Mutating a minibinder against a bacterial nucleotidyltransferase domain protein

The target is a bacterial polymerase beta nucleotidyltransferase domain-containing protein.

Target sequence: MVNQVNSKHFELAKKITGKFKNLQMVEAIGLGGSLSTDSTDRFSDIDLYIYTNETIPIETRHKIIKNLGYSRKEINLQFWDTGDQWFDAETGIEVDVIYWDKPWIENMIERVVVNHLASVGYSTSFWHTVLNTKILFDRDNWLGFLKEKCEMPFPENLKKAIIAKNHPILRNVIPAYYFQIKKAIDRNDLISINHRVAALLASYFDVLFAINHLTNPGEKKVLKLALENCSKIPNGFKNQVVRILQSTGFADETLLTKLDFLIDGLDNLLRNEGIDPDNTLSLNN

Starting binder sequence: MSEEEKELERLVEAYIDVELDIFQVERLVLERKSPEMKEKLKQFMKDNGVDFNGLLIELYFIFKQ

Here is the predicted structure of the unmutated complex.
Amino acid sequence: MVNQVNSKHFELAKKITGKFKNLQMVEAIGLGGSLSTDSTDRFSDIDLYIYTNETIPIETRHKIIKNLGYSRKEINLQFWDTGDQWFDAETGIEVDVIYWDKPWIENMIERVVVNHLASVGYSTSFWHTVLNTKILFDRDNWLGFLKEKCEMPFPENLKKAIIAKNHPILRNVIPAYYFQIKKAIDRNDLISINHRVAALLASYFDVLFAINHLTNPGEKKVLKLALENCSKIPNGFKNQVVRILQSTGFADETLLTKLDFLIDGLDNLLRNEGIDPDNTLSLNN
Amino acid sequence: MSEEEKELERLVEAYIDVELDIFQVERLVLERKSPEMKEKLKQFMKDNGVDFNGLLIELYFIFKQ
Repeated sequence: MVNQVNSKHFELAKKITGKFKNLQMVEAIGLGGSLSTDSTDRFSDIDLYIYTNETIPIETRHKIIKNLGYSRKEINLQFWDTGDQWFDAETGIEVDVIYWDKPWIENMIERVVVNHLASVGYSTSFWHTVLNTKILFDRDNWLGFLKEKCEMPFPENLKKAIIAKNHPILRNVIPAYYFQIKKAIDRNDLISINHRVAALLASYFDVLFAINHLTNPGEKKVLKLALENCSKIPNGFKNQVVRILQSTGFADETLLTKLDFLIDGLDNLLRNEGIDPDNTLSLNN
Repeated sequence: MSEEEKELERLVEAYIDVELDIFQVERLVLERKSPEMKEKLKQFMKDNGVDFNGLLIELYFIFKQ
């Protein structure tokens, strides 16, 4: 496959790589997002994944980013996740850097590829990212080997685990998003409606990609990518998703009817695949 | 269950019942839970590949057991 990469963006990615690769704790650097695929446009940012065998100190990251030159920056020290964002001074291009511990990403890949464990939404997104990464730096060919491991066929037991984890929480269990959305409608709570619809769709797409034996690309352009790559799709699901998204601005019970159409379509697809949608909890046992 | 775990269970239930939004639950966890509990939750999220919503869904099923 040939990536259509804006040379300006790619040259900046190489420049950034050149600074970070000199740090001994940096094992590899990969390019993700639209620049790693054939979807680059004029509004694309740079998404870099820096794989480390120990944490890069904040002051070291700050020094590198300062020496590269920025017009705006944000060093994100969040308790749950870490990453850096800035706008390159010369080009105005937005740069996002994500730091992943080498043993952590190895474990996340093993978790899905070998152990067939699902997540609540986005079960295969780390696998997808590594599989599709463009390697910019690889100290000991470690990322190359990890990428080869990601080229395994989609396991049937993983498909079953993803469906068992993500299908019931649509409408079939007490904490299901459908019932949370109903409560949010009853409370006239628009932000809670929107948040739960996003979560419902994350689990819906996780099931859909699993049925198709495809890794989940994450939230970015997910509807477009599902339409392009999934051969097994519910009838009319594009319009059903669009109608749901258009309705999230209203505390209106007709949203539940639209969710019923969407979930019923997925249930029919499951039946066509020989899976009883009334009993998906039992797929993984 | 410890007192801290019982309080976490109540926060999860309040989230599922839409009595608290996700930002309120996150704030209460970060501000009121022990450093040990917060590190356990952070590690759980990393180990299971979930965001904070996914954590709360997983915790519901753990506590329901």

Every structure and outcome here is a computed prediction, with no measurement behind it.

Step 1. Would a binder carrying Glu9Lys and Glu26Gln bind more weakly or more strongly than the starting design, our first reference?

Result: More weakly, by prediction. Position 9 makes no lasting target contact in either form. Binder Glu26 hydrogen-bonds to and rests against target Trp80, whereas Gln26 does neither. Binder Leu30 and Lys38 also leave the target's Phe79/Trp80 loop, suggesting that the glutamate helps seat this region.

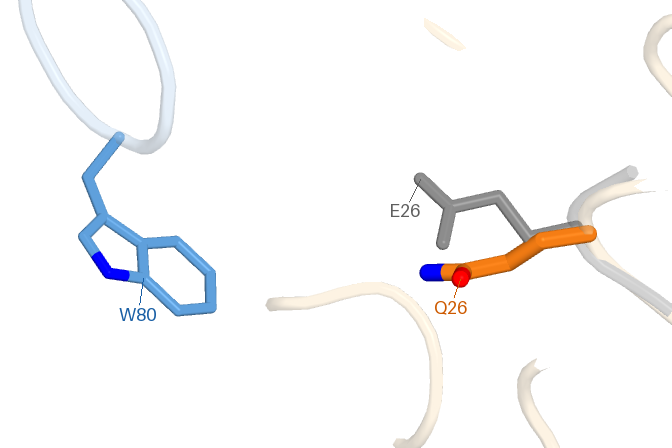
Glu26Gln beside target Trp80, with the old side chain gray, the new one orange and target residues blue. Dashes in these pictures mark polar contacts in a single prediction; some don't hold up in repeat predictions, and the text doesn't count them.

Step 2. Glu26Ile with Lys42Phe would impair recognition of the target: true or false?

Result: True, predicted recognition is greatly impaired. Binder Lys42 lies against target Phe79 and Trp80 and hydrogen-bonds to the Phe79 backbone. Neither replacement side chain can form such a bond, and neither stays on the target. Although this loop is aromatic, hydrophobicity alone seems insufficient to hold it.

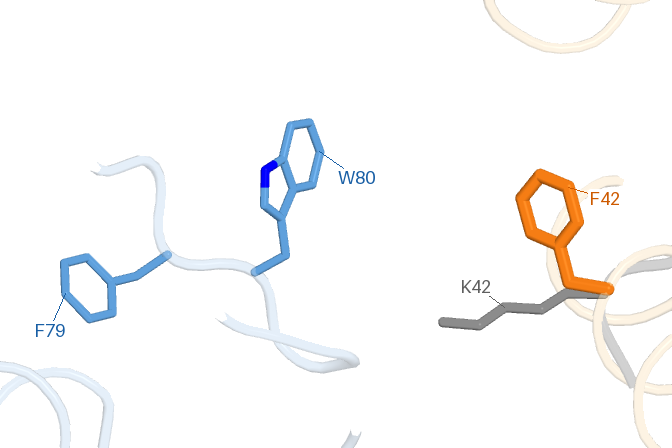
Lys42Phe beside target Phe79 and Trp80.

Step 3. Do Gly49Met and Phe61Trp make this a better or a worse binder?

Result: A much worse one, as modelled. In a binder loop, Met49 reaches target Met108, Ser123 and Phe126, a surface glycine only grazes. In helix 4, Trp61 keeps target Pro175 but trades Ile169 for Val173. These contacts do not explain the drop, though losing glycine's backbone freedom could contribute.

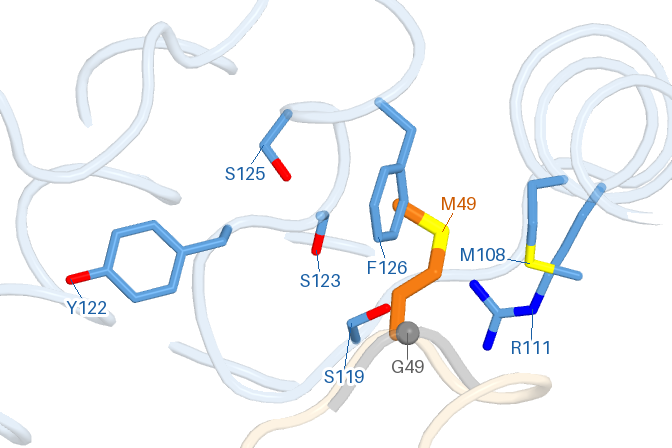
Gly49Met among target residues including Met108, Ser119, Ser123 and Phe126.

Step 4. If the binder carried Glu19Trp and Lys42Val, would binding get stronger?

Result: No, it is expected to weaken sharply. The variant cannot be placed reliably on the target, so its contacts are unknown. Binder Glu19 only brushes target Arg187, while Lys42 grips the aromatic loop. Valine lacks lysine's reach and amino group, but either mutation could be responsible.

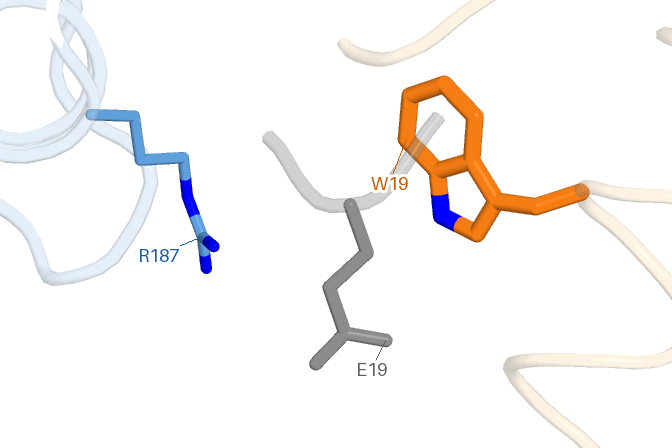
Glu19Trp near target Arg187, overlaid on the reference pose.

Step 5. Is the binder worse than the reference after Leu30Ile and Phe52Val?

Result: Yes, its computed binding is far worse. Binder Leu30 touches target Phe79 and Trp80, and Phe52 meets Trp80 from helix 4. Both replacements lose contact, and the hydrogen bonds from binder Glu26 and Lys42 disappear too. Side chains that branch close to the backbone may fit poorly here.

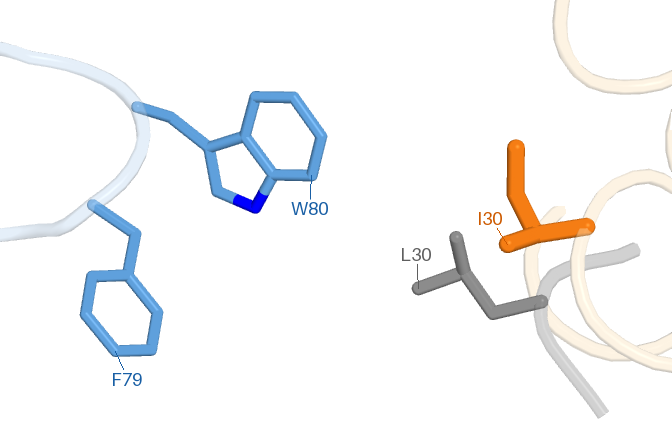
Leu30Ile beside target Phe79 and Trp80.

Step 6. Does Ile16Ala with Ile57Met improve binding?

Result: No, predicted binding is much worse. In helix 1, binder Ile16 rests on target Pro175, which alanine scarcely reaches. Binder Met57 keeps target Val120 and Tyr177 and adds Pro175. Packing is also lost between binder Val18 and target Arg187, and between binder Asn53 and target His195. Shrinking position 16 may loosen its surroundings.

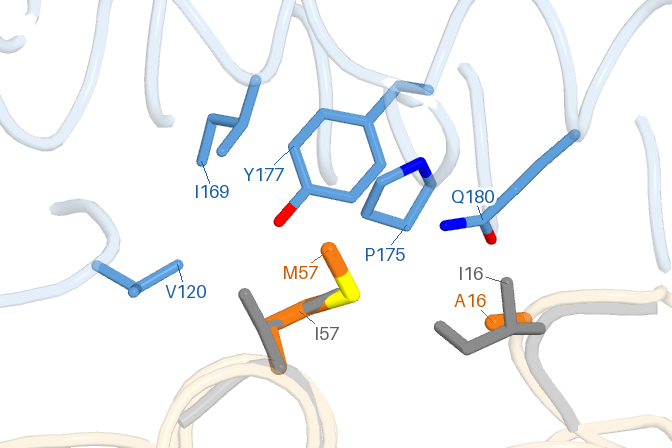
Ile57Met and Ile16Ala with target Val120, Ile169, Pro175, Tyr177 and Gln180.

Step 7. Would a variant with Gln24Glu and Glu26Asp bind more weakly than the reference, or more strongly?

Result: Far more weakly, the prediction says, and no dependable bound arrangement emerges. Binder Gln24 has no regular partner on the target. Aspartate keeps the charge at position 26 but is one carbon shorter, so it may miss the hydrogen bond to target Trp80. The starting design remains the reference.

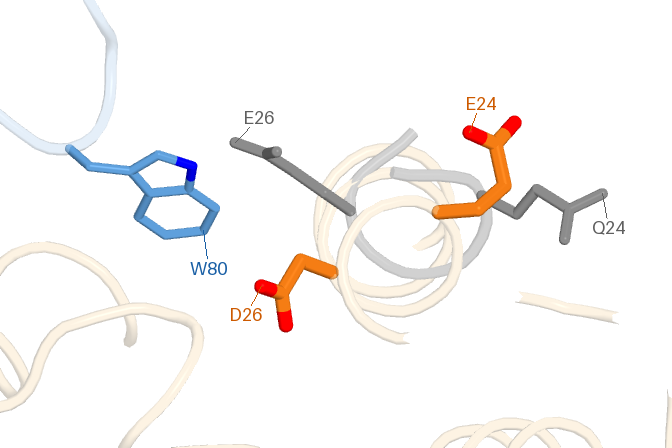
Glu26Asp and Gln24Glu with target Trp80, overlaid on the reference pose.

Step 8. Val29Ile with Ile57Met would impair recognition of the target: true or false?

Result: False, predicted recognition improves, and this variant becomes the reference. Binder Ile29 touches target Trp80, as valine does. The longer, flexible Met57 retains target Val120 and Tyr177 and extends to Ile169 and Pro175, although binder Val18 slips off target Arg196. Fuller hydrophobic packing may explain the gain, but neither mutation is tested alone. Since Met57 is tolerated here, Ile16Ala is the likelier cause of the drop in step 6.

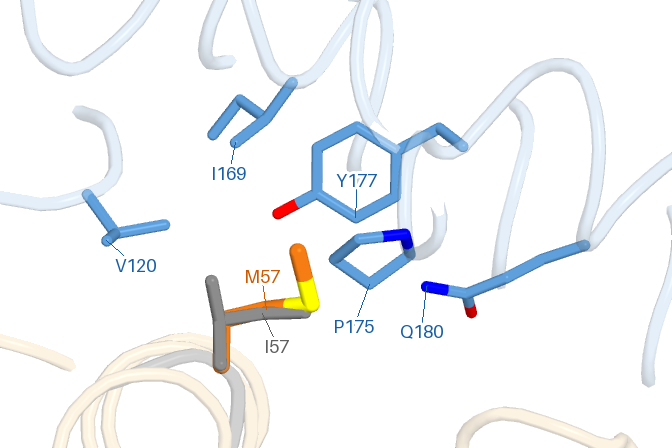
Ile57Met with target Val120, Ile169, Pro175, Tyr177 and Gln180.

Step 9. Would you judge the binder better or worse with Glu19Gln and Glu58Arg?

Result: Far worse in the prediction, which finds no trustworthy placement. Binder Glu19 is peripheral, but Glu58 lies against target Val120 and forms a salt bridge with Lys165. Arginine would face that lysine with a like charge, making repulsion a plausible cause.

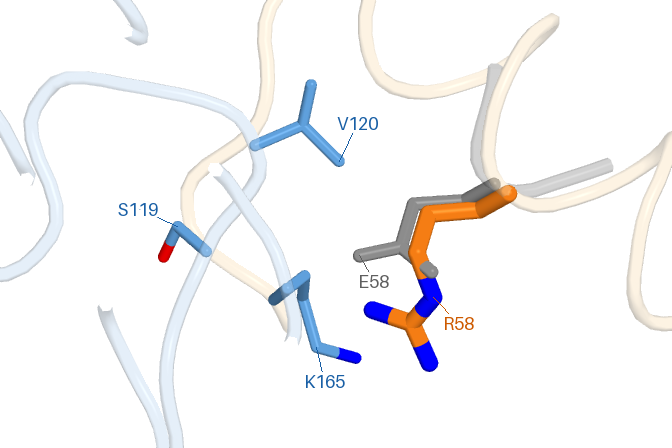
Glu58Arg with target Ser119, Val120 and Lys165.

Step 10. If the binder carried Gln24Glu and Met45Lys, would it hold the target more strongly?

Result: Yes, modelled binding strengthens, and both mutations join the reference. Binder Lys45 preserves methionine's contact with target Trp80 and adds a salt bridge to Asp81. Lysine suits such a spot, offering a hydrocarbon stem to the ring and a positive tip to the acid. Binder Val50 gains contact with target Val120, and binder Leu55 with Trp80, while binder Glu26 keeps only its hydrogen bond.

Position 24 still has no steady contact, so Lys45 is the likelier contributor, though it is not isolated. That Glu24 is tolerated also points to Glu26Asp as the problem in step 7.

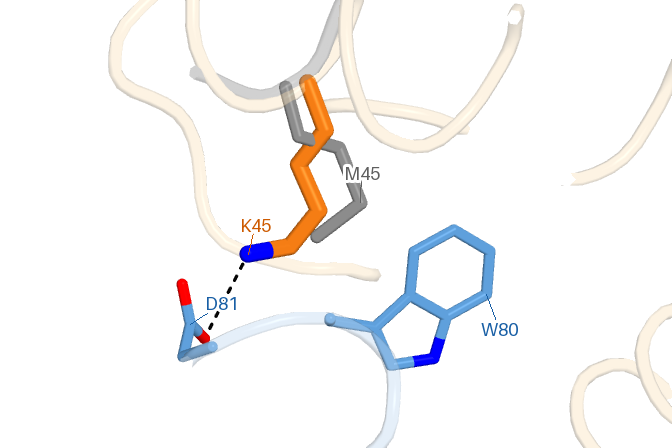
Met45Lys beside target Trp80 and Asp81.

Step 11. After Ile16Gly and Lys42Leu, is the binder worse than the reference?

Result: Yes, it is predicted to bind far worse, and its position on the target is uncertain. Glycine removes the side chain that meets target Pro175 and Gln180, and may destabilize helix 1. Leucine cannot supply lysine's hydrogen bond to the backbone of target Phe79.

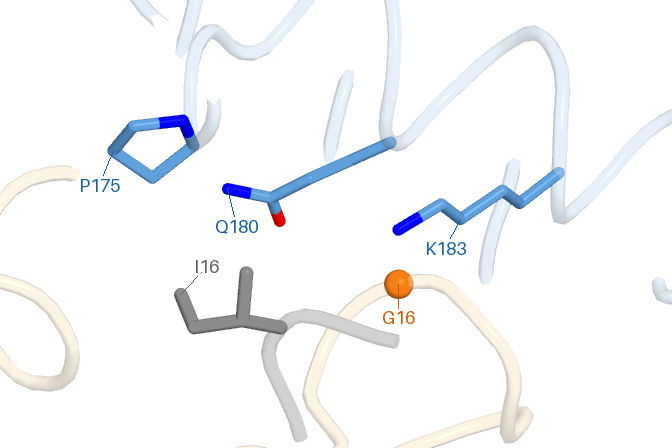
Ile16Gly with target Pro175, Gln180 and Lys183, overlaid on the reference pose.

Step 12. Do Val18Tyr and Asp21Glu improve binding?

Result: No, computed binding falls steeply, leaving no reliable complex to inspect. In the loop after helix 1, binder Val18 nestles among target Gln180, Lys183, Ala184 and Arg187, while binder Asp21 merely skims target Ser192. Tyrosine may be too bulky for valine's niche.

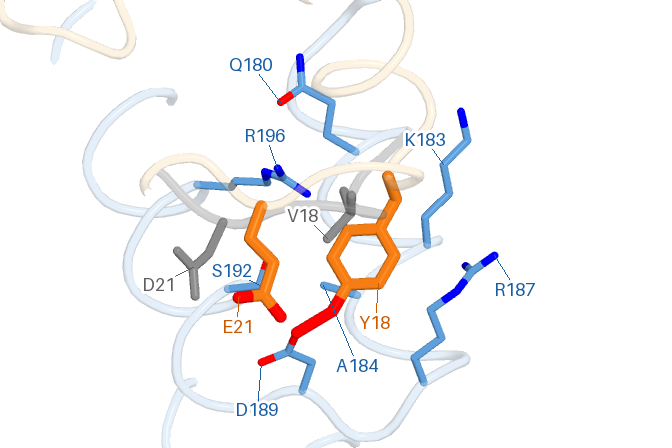
Val18Tyr and Asp21Glu among target residues including Gln180, Lys183, Ala184, Arg187 and Ser192.

Step 13. Would Ile16Val with His replacing Lys at position 42, Lys42His, give weaker or stronger binding?

Result: Much weaker binding is expected. Binder Val16 keeps target Pro175 but loses Gln180. Binder His42 still touches target Phe79 and Trp80, though its hydrogen bond moves from the backbone of the first to that of the second. Binder Tyr15 and Val18 even gain packing against target His195 and Arg196, respectively. These modest shifts do not readily explain so large a loss.

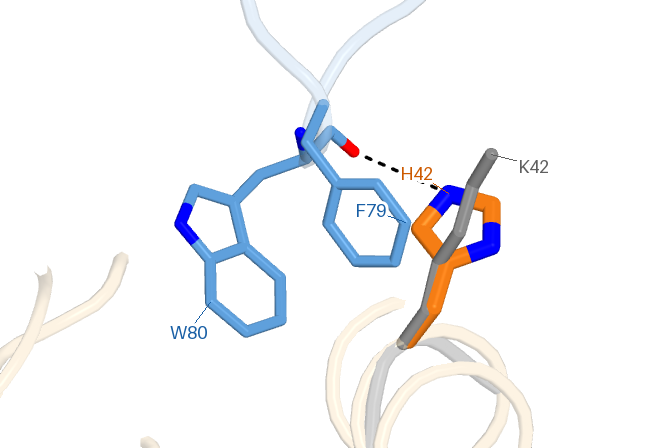
Lys42His beside target Phe79 and Trp80.

Step 14. Leu41Phe with Asn48Met would impair recognition of the target: true or false?

Result: True, predicted recognition suffers badly, and the bound geometry is unresolved. In the reference, binder Leu41 leans on target Trp80, and the backbone of binder Asn48 hydrogen-bonds to target Arg111 and Ser119. Phenylalanine might crowd the tryptophan, or methionine might disturb the end of helix 3.

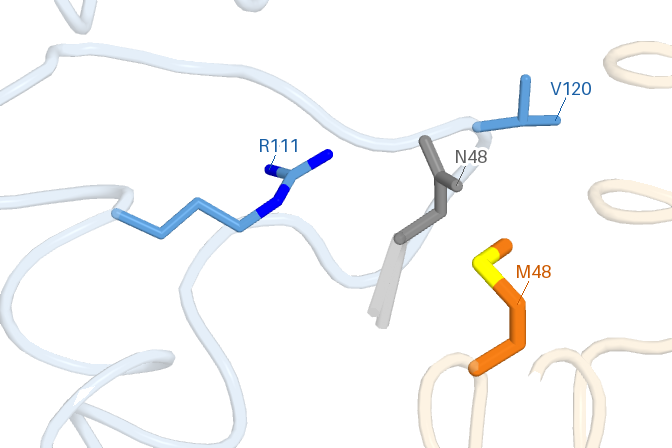
Asn48Met with target Arg111 and Val120, overlaid on the reference pose.

The best design is the reference from step 10, carrying Gln24Glu, Val29Ile, Met45Lys and Ile57Met. It is predicted to bind far better than the starting design, with a confidently modelled interface.

Final binder sequence: MSEEEKELERLVEAYIDVELDIFEVERLILERKSPEMKEKLKQFKKDNGVDFNGLLMELYFIFKQ

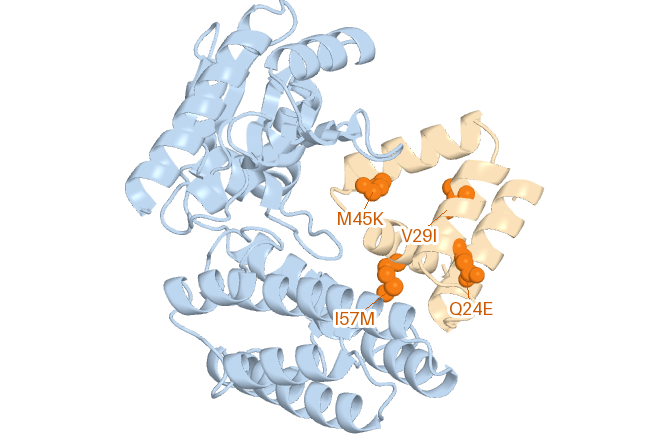
The final complex, with the target pale blue, the binder pale orange and the mutated side chains as orange spheres.

The predictions favor a binder that surrounds the target's Phe79/Trp80 loop with both hydrophobic and long polar side chains. Binder Ile29, Leu30, Leu41, Phe52 and Leu55 supply packing, Glu26 and Lys42 supply hydrogen bonds, and Lys45 pairs with target Asp81.

Across target Val120, Ile169, Pro175 and Tyr177, they favor substantial hydrophobic residues, here binder Ile16, Met57, Tyr60 and Phe61. They also favor a compact Val18 on the binder, a Tyr15 that hydrogen-bonds to target His195, and acids at positions 17 and 58 facing target Lys183 and Lys165.

Because the mutations come in pairs, individual warnings are inferences. The predictions argue most consistently against replacing binder Glu26 or Lys42 and against shrinking Ile16. More tentatively, they discourage reversing the charge at 58, trimming Phe52, or adding bulk at 18 or 49.